A methionine at the very tip of the target chain marks one edge of this binding site, which continues across acid-rich strands and neighbouring loops. The target is a putative beta-lactamase-inhibitor-like PepSY-like domain-containing protein from Duncaniella dubosii, and the binder is a nanobody. All structures and binding outcomes here come from computation, not experiment.

Target sequence: MTGASSYDVLFASGLEIDFDADGNWTDVDAPRGKVLPAGIVPLEIEEQLPDLSTTTGVNEISRDIYGYELELINGQELAFDTTYKFLGFLD

Starting nanobody: EVQLVESGGGLVQPGGSLRLSCAASGGSGPIRRMGWFRQAPGKEREFVAAIKTRSGSTAYADSVKGRFTISADNSKNTAYLQMNSLKPEDTAVYYCAKLFANIVTDWGQGTLVTVSS

The two are predicted to dock like this:
């Protein structure tokens, strides 16, 4: 569900990246059960994960003007603001 | 800022059904979570249901589980609330909401649902 036009790119690896009209990524999704390649999740967020969850593998990340949302490979969902401050678990 | 417009409210007898719609427009980014809240006269606004628009995953208040169903049609930028087995205590103004991190970032104008014999 979007308010503006967007497009997506599906890589041979199964990685999918969605972009907004300005060419900025909004969502990065690995195949089910797989983790995202290094360099996609901000380091400031990655460094917090060991204190927040029993797993650190990230399957999906999304961002917008309010911050970031992550889904870990164990199904937990986490939110961070634009300054990488942890906002809580989603559900 | 996204604009949310609710429709489908009205008067219904106990045991009846209604389907609410919430059309989203505007805004510059994707809408990943939508929800419904309600406010009965003289009460605080309370959570009813939420949906993650990409996965279809849902959450419900205990008072509506098994009777209400939230859904989304991403091609129409619209969320729905199917309300079955309605009770007088379901009488309220129902508000559509866009959420980020369990915080409402945008509200609709509300649609009135009255359950009365």
């Amino acid at each position: 569900m979007t308010g503006a036009s967007s497009y997506d790119v599906l890589f041979a690896s199964g990685l999918e990246i969605d972009f907004d009209a300005d060419g900025n990524w909004t969502d990065v999704d690995a195949p089910r059960g797989k983790v995202l390649p290094a360099g996609i999740v901000p380091l400031e967020i990655e460094e917090q994960l060991p204190d927040l969850s029993t797993t650190t593998g990230v399957n999906e990340i999304s961002r917008d003007i309010y911050g970031y949302e992550l889904e870990l490979i164990n199904g937990q969902e986490l939110a961070f603001d634009t300054t990488y401050k942890f906002l809580g678990f989603l559900d | 800022e996204v604009q949310l417009v609710e429709s489908g409210g009205g008067l219904v007898q106990p045991g009846g059904s209604l389907r609410l719609s919430c059309a989203a427009s505007g805004g510059s980014g994707p809408i990943r979570r939508m929800g419904w809240f309600r406010q009965a006269p003289g009460k605080e606004r309370e959570f009813v249901a939420a949906i993650k628009t990409r996965s279809g995953s849902t959450a419900y208040a205990d008072s509506v589980k098994g009777r209400f169903t939230i859904s989304a049609d991403n091609s129409k930028n619209t969320a729905y609330l199917q309300m079955n087995s309605l009770k007088p205590e379901d009488t309220a103004v129902y508000y559509c909401a866009k959420l980020f991190a369990n915080i409402v970032t945008d509200w609709g104008q509300g649609t009135l649902v009255t359950v009365s014999s």

Residues are numbered sequentially along each chain, not by an antibody scheme. Replacements are always in the binder. Each candidate is compared with the parent, the best design so far.

Problem: What does I31V/R33S in CDR1 do?

Solution: It is predicted to weaken binding. Binder I31 lay against target M1 and shared a backbone hydrogen bond with it, whereas valine only grazes it. Binder M34, T53 and N74 also lose their packing there, and serine drops R33's faint contacts. A loosened hold on the methionine may explain the result, but neither replacement is isolated.

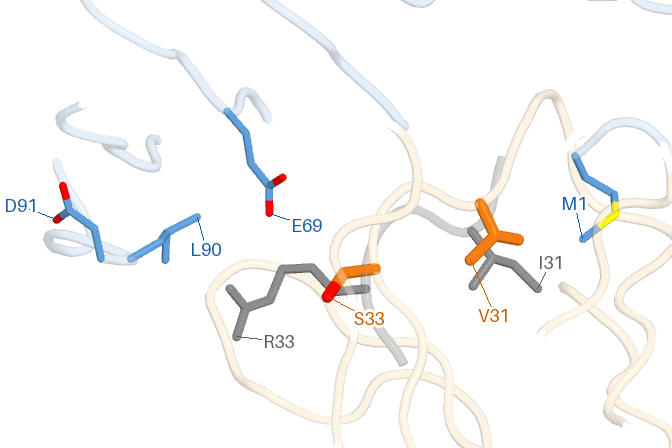
I31V/R33S near target M1, E69 and L90, with old side chains gray, new ones orange and target residues blue. The close-ups each come from a single predicted structure, whose polar contacts are dashed; only those that persist from model to model count as bonds in the text.

Problem: How does P30T in CDR1 fare?

Solution: Predicted affinity is about the same, so the parent stays. Proline rested on target T26, while threonine hydrogen-bonds to target T26 and D27. New polar bonds may do little more than repay the cost of shedding water.

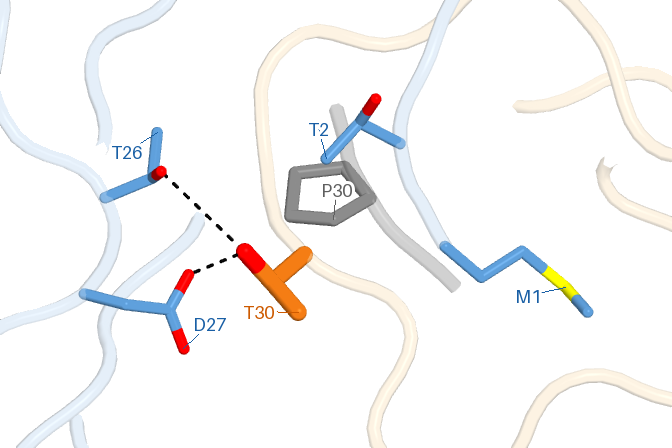
P30T beside target T26 and D27.

Problem: What follows from G29P/F100D, in CDR1 and CDR3?

Solution: This candidate is far less likely to bind, by the model, which cannot place it reliably. In the parent, binder G29 forms a backbone hydrogen bond with target G3, and F100 lies across target Y66, G67, Y68 and E69. Proline restricts the backbone, and aspartate swaps a ring for a negative charge near acids. Either could be responsible.

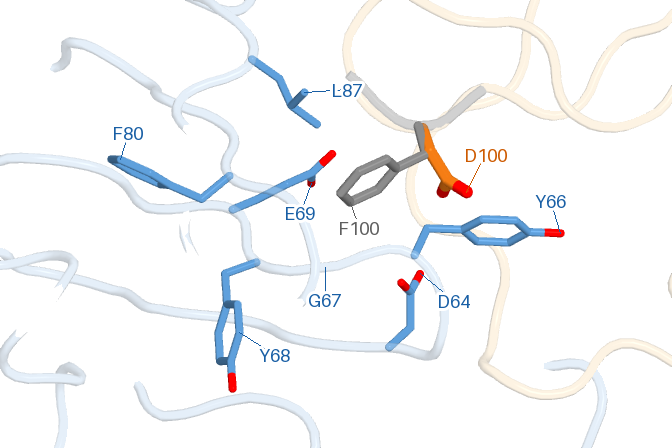
F100D laid onto the parent's pose, near target Y66, G67, Y68 and E69.

Problem: What is the effect of R54K/T105V, in CDR2 and CDR3?

Solution: Predicted affinity is higher, and this becomes the parent. Arginine paired with target D27 and D29, while lysine pairs with D29 and E60. Valine keeps threonine's contact with target Y66. Binder R32 gains salt bridges to target E60 and E69, and binder R33 to target E77. Better charge pairing may contribute, though credit belongs to both replacements jointly.

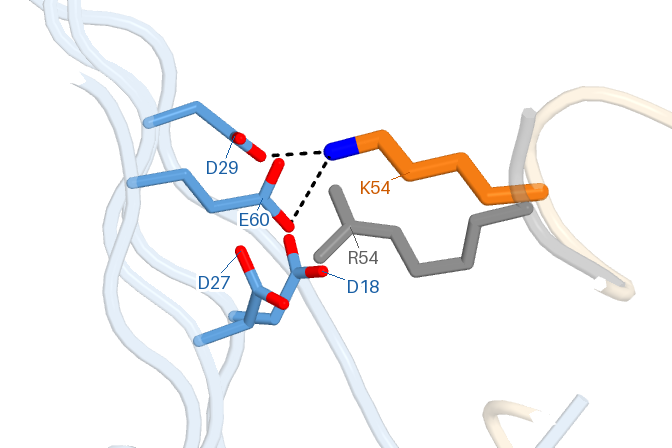
R54K among target D27, D29 and E60.

Problem: What happens with R33I in CDR1?

Solution: Predicted binding is essentially unchanged, and the parent is kept. Arginine paired with target E77 and leaned on L90, whereas isoleucine just brushes L90. That salt bridge seems dispensable here, perhaps offset by a new one between binder K54 and target E71.

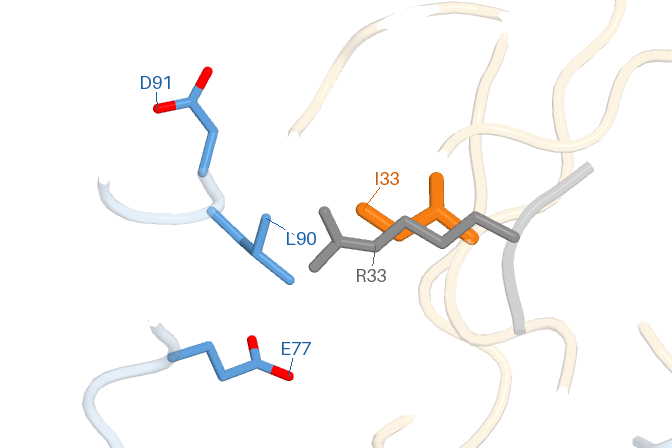
R33I near target E77 and L90.

Problem: What does R33S/N102R, in CDR1 and CDR3, bring?

Solution: It is predicted to diminish binding sharply. Serine gives up binder R33's contacts with target E77 and L90. At 102, arginine still meets L90, but the hydrogen bond moves from the backbone of target F89 to that of L90. Since isoleucine was tolerated at 33, lost bulk may matter more than lost charge.

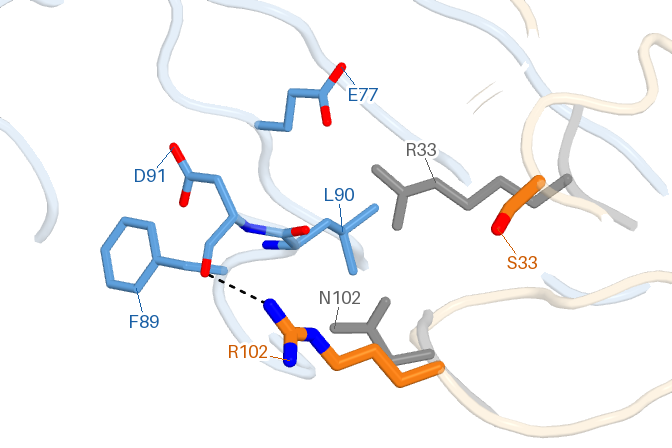
R33S/N102R near target E77, F89 and L90.

Problem: What does N102R do alone?

Solution: Predicted affinity is lower, though by less than with R33S added. Arginine keeps asparagine's contacts with target F89 and L90, but the hydrogen bonds from binder A101 to target E69 and from binder D106 to target Y66 disappear. The longer side chain may unsettle CDR3.

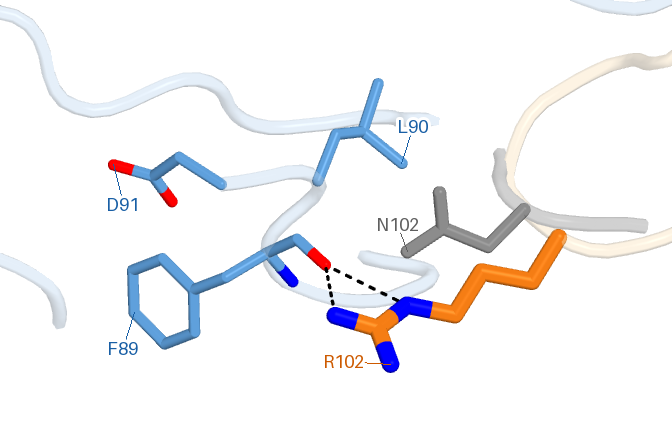
N102R beside target F89 and L90.

Problem: How does N102R/V105T in CDR3 compare?

Solution: By the model, it too is less likely to bind than the parent. Arginine stays against target L90 but loses the bond to F89, while threonine meets target Y66 as valine did. Binder R32 trades target E60 and E69 for D64. Restoring threonine does not rescue N102R.

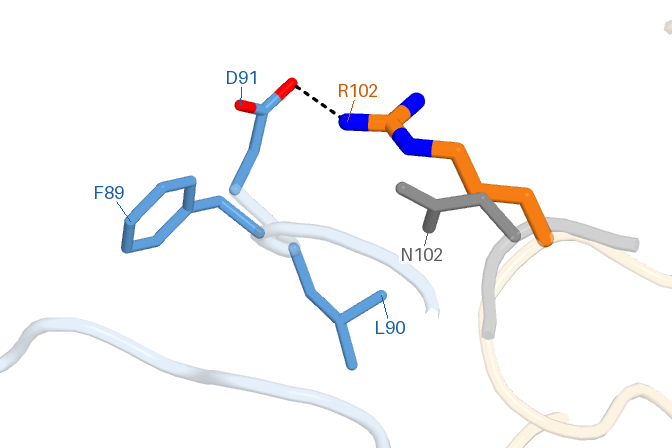
N102R near target F89, L90 and D91.

Problem: What comes of T53Q/D106F, in CDR2 and CDR3?

Solution: The pair is predicted to weaken binding. Threonine touched target M1 and aspartate hydrogen-bonded to target Y66, but neither new residue makes lasting contact. Binder I31 also lets go of target M1 and T2. Disturbing the methionine's surroundings is a plausible cause, though the replacements cannot be separated.

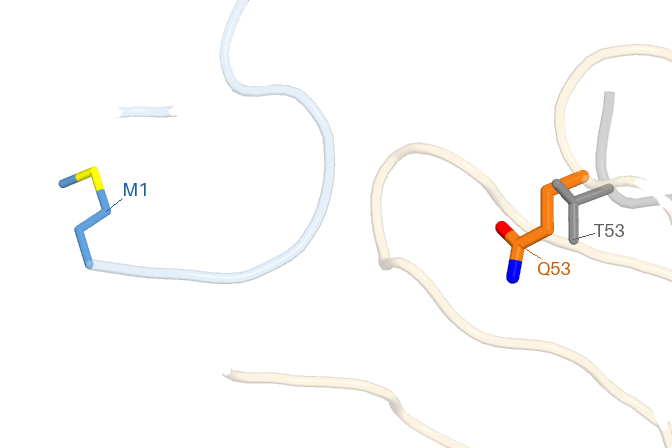
T53Q beside target M1.

Problem: What does F100R/N102F do in CDR3?

Solution: Predicted affinity is far lower, and no trustworthy complex emerges. The candidate removes both the ring lying along target Y66 to E69 and the amide bonded to target F89. Even near acids, positive charge may be no substitute for aromatic packing, although N102F could also be the cause.

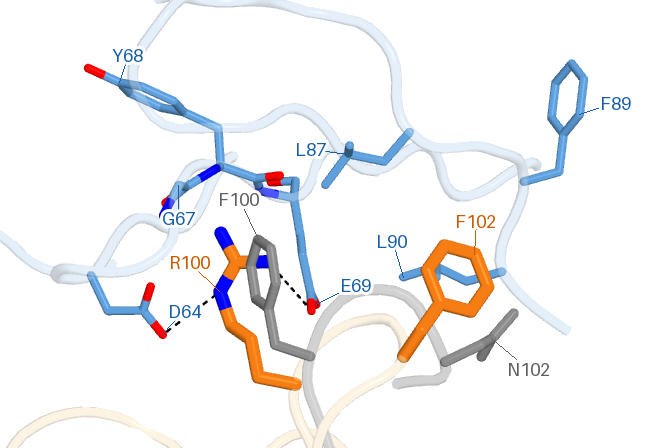
F100R/N102F near target Y68, E69, F89 and L90.

Problem: How does G29Y/I31V in CDR1 fare?

Solution: It is predicted to boost binding and becomes the parent. Glycine hardly reached the target, while tyrosine spreads over target T26, R63, D64 and I65. Valine gives up isoleucine's hold on target M1 and T2. Binder R32 leaves target E60 and E69 for D64 and the backbones of T26 and R63. The ring's broad contact is an appealing explanation, but it is not tested alone.

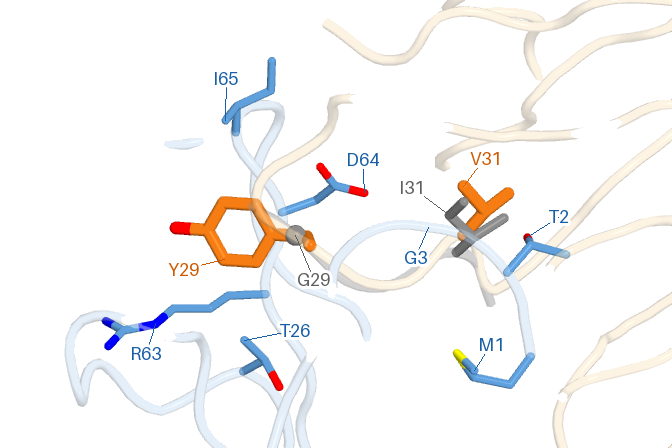
G29Y/I31V near target M1, T26, R63, D64 and I65.

Problem: What follows from G27P in CDR1?

Solution: The model finds this candidate much less likely to bind. Glycine only skimmed target A4, and proline makes no stable contact. Yet binder Y29 loses target R63, and binder F100 loses target D64. The loop probably needs glycine's backbone freedom to position its neighbours.

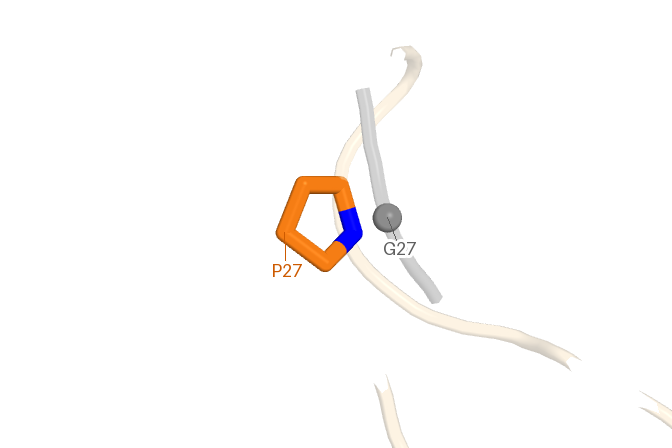
G27P, with no target residue close enough to be drawn.

Problem: What is the effect of P30Y/R33N in CDR1?

Solution: Predicted affinity is much lower. Tyrosine makes only glancing contact with target T26, where proline sat, and asparagine abandons arginine's contacts with target E69, E77 and L90. Binder R32 also loses its bonds to target T26, R63 and D64. Together the replacements appear to disrupt the loop's fit.

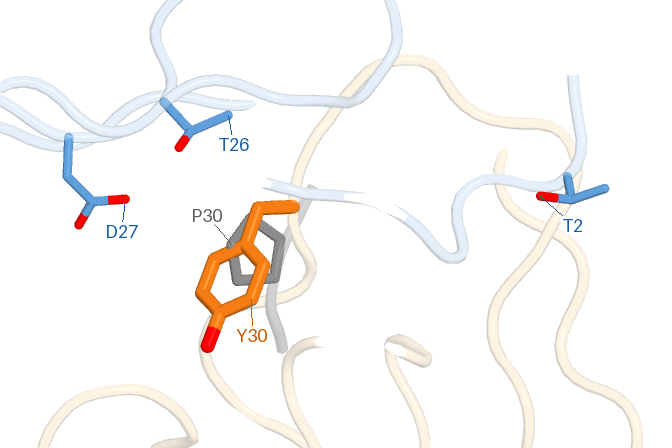
P30Y near target T2, T26 and D27.

Problem: What happens with K98S in CDR3?

Solution: It is predicted to weaken binding greatly. Lysine formed a salt bridge with target D64, which serine cannot replace. Binder Y29 slips from target T26 and R63, and binder P30 from T26. This lysine may therefore help seat CDR1 as well.

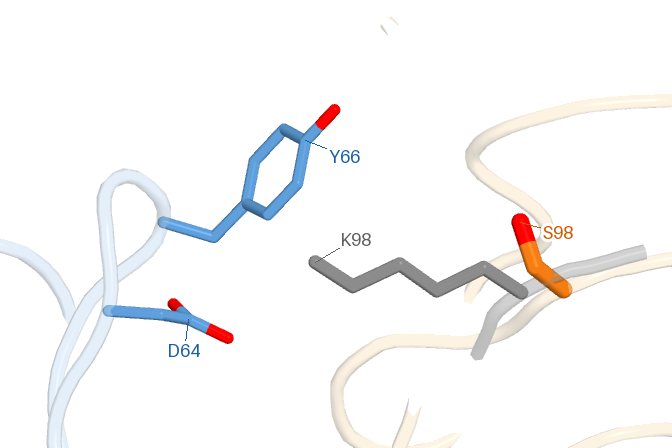
K98S near target D64 and Y66.

Problem: What does P30N/K98I, in CDR1 and CDR3, bring?

Solution: Again, predicted affinity is far lower. Asparagine adds hydrogen bonds to target T26, D27 and R63, but isoleucine forfeits the bridge to target D64, and binder Y29 loses most of its packing. The resemblance to K98S suggests that the charge matters, and that these new bonds cannot compensate.

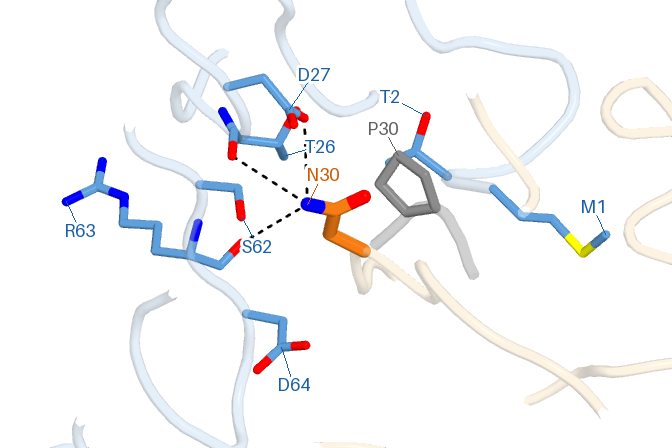
P30N near target T26, D27 and R63.

Problem: How does G27D in CDR1 compare?

Solution: It is predicted to diminish binding, despite new contacts between binder S28 and target D20. Where glycine made little contact, aspartate brings a negative charge close to target D64. Repulsion may add to the loss of flexibility suggested by G27P.

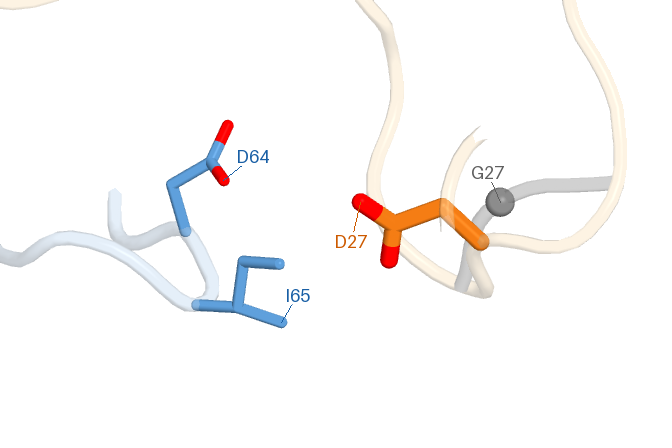
G27D near target D64 and I65.

Problem: What does D106L do in CDR3?

Solution: It is predicted to strengthen binding and becomes the parent. Aspartate's hydrogen bond to target Y66 goes, and leucine has no persistent contact. Instead, binder E1 hydrogen-bonds to Y66 and lies against target I65, although close to the like charge of D64. Removing an acid may help against this acidic surface, but the contacts do not fully explain the gain.

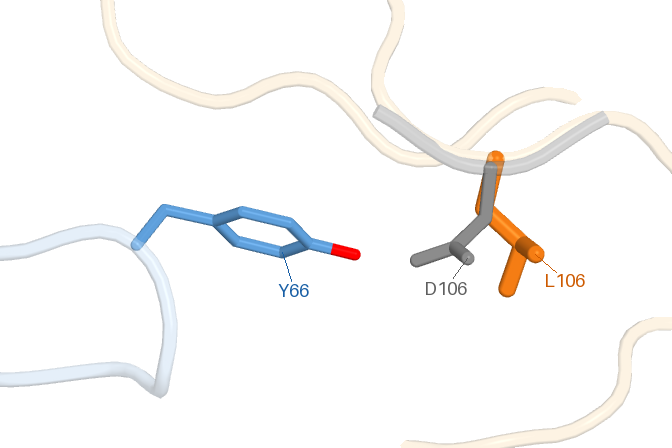
D106L beside target Y66.

The best design carries G29Y/I31V/R54K/T105V/D106L. Its predicted affinity is far higher than the starting nanobody's, and its interface is modelled with confidence. In this complex, binder V31 does rest against target M1 and share a backbone hydrogen bond with it.

Final nanobody: EVQLVESGGGLVQPGGSLRLSCAASGGSYPVRRMGWFRQAPGKEREFVAAIKTKSGSTAYADSVKGRFTISADNSKNTAYLQMNSLKPEDTAVYYCAKLFANIVVLWGQGTLVTVSS

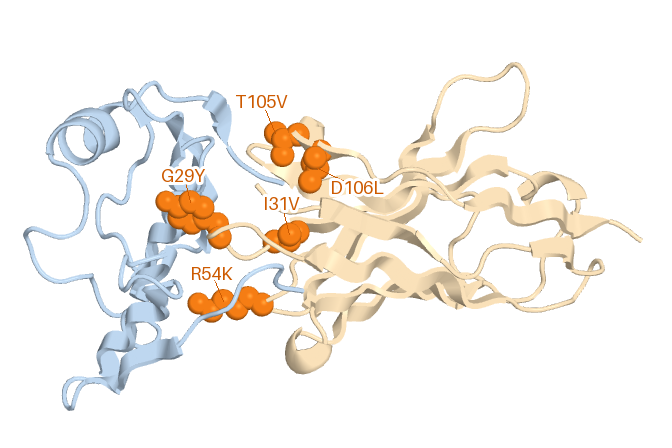
The final complex, target pale blue and binder pale orange, with side chains that differ from the start as orange spheres.

The predictions favor a binder that meets this target's acids with positive side chains: K98 for target D64 above all, supported by R32 for target D27 and D64, K54 for target D29 and E60, and K52 for target E77. They favor aromatic rings at binder 29 and 100, lying along the target stretch from R63 to E69, though both were changed only alongside other replacements. Target M1 stays surrounded by binder V31, M34, T53 and N74.

Elsewhere, the model prefers flexible glycine at binder 27, asparagine over arginine at 102, and leucine over aspartate at 106. Position 30 tolerates proline or threonine, and 33 tolerates arginine or isoleucine. The changes to avoid, on these predictions, are neutralizing K98, stiffening position 27 or making it acidic, and putting a small polar residue at 33. Extra hydrogen bonds alone are no promise of higher predicted affinity.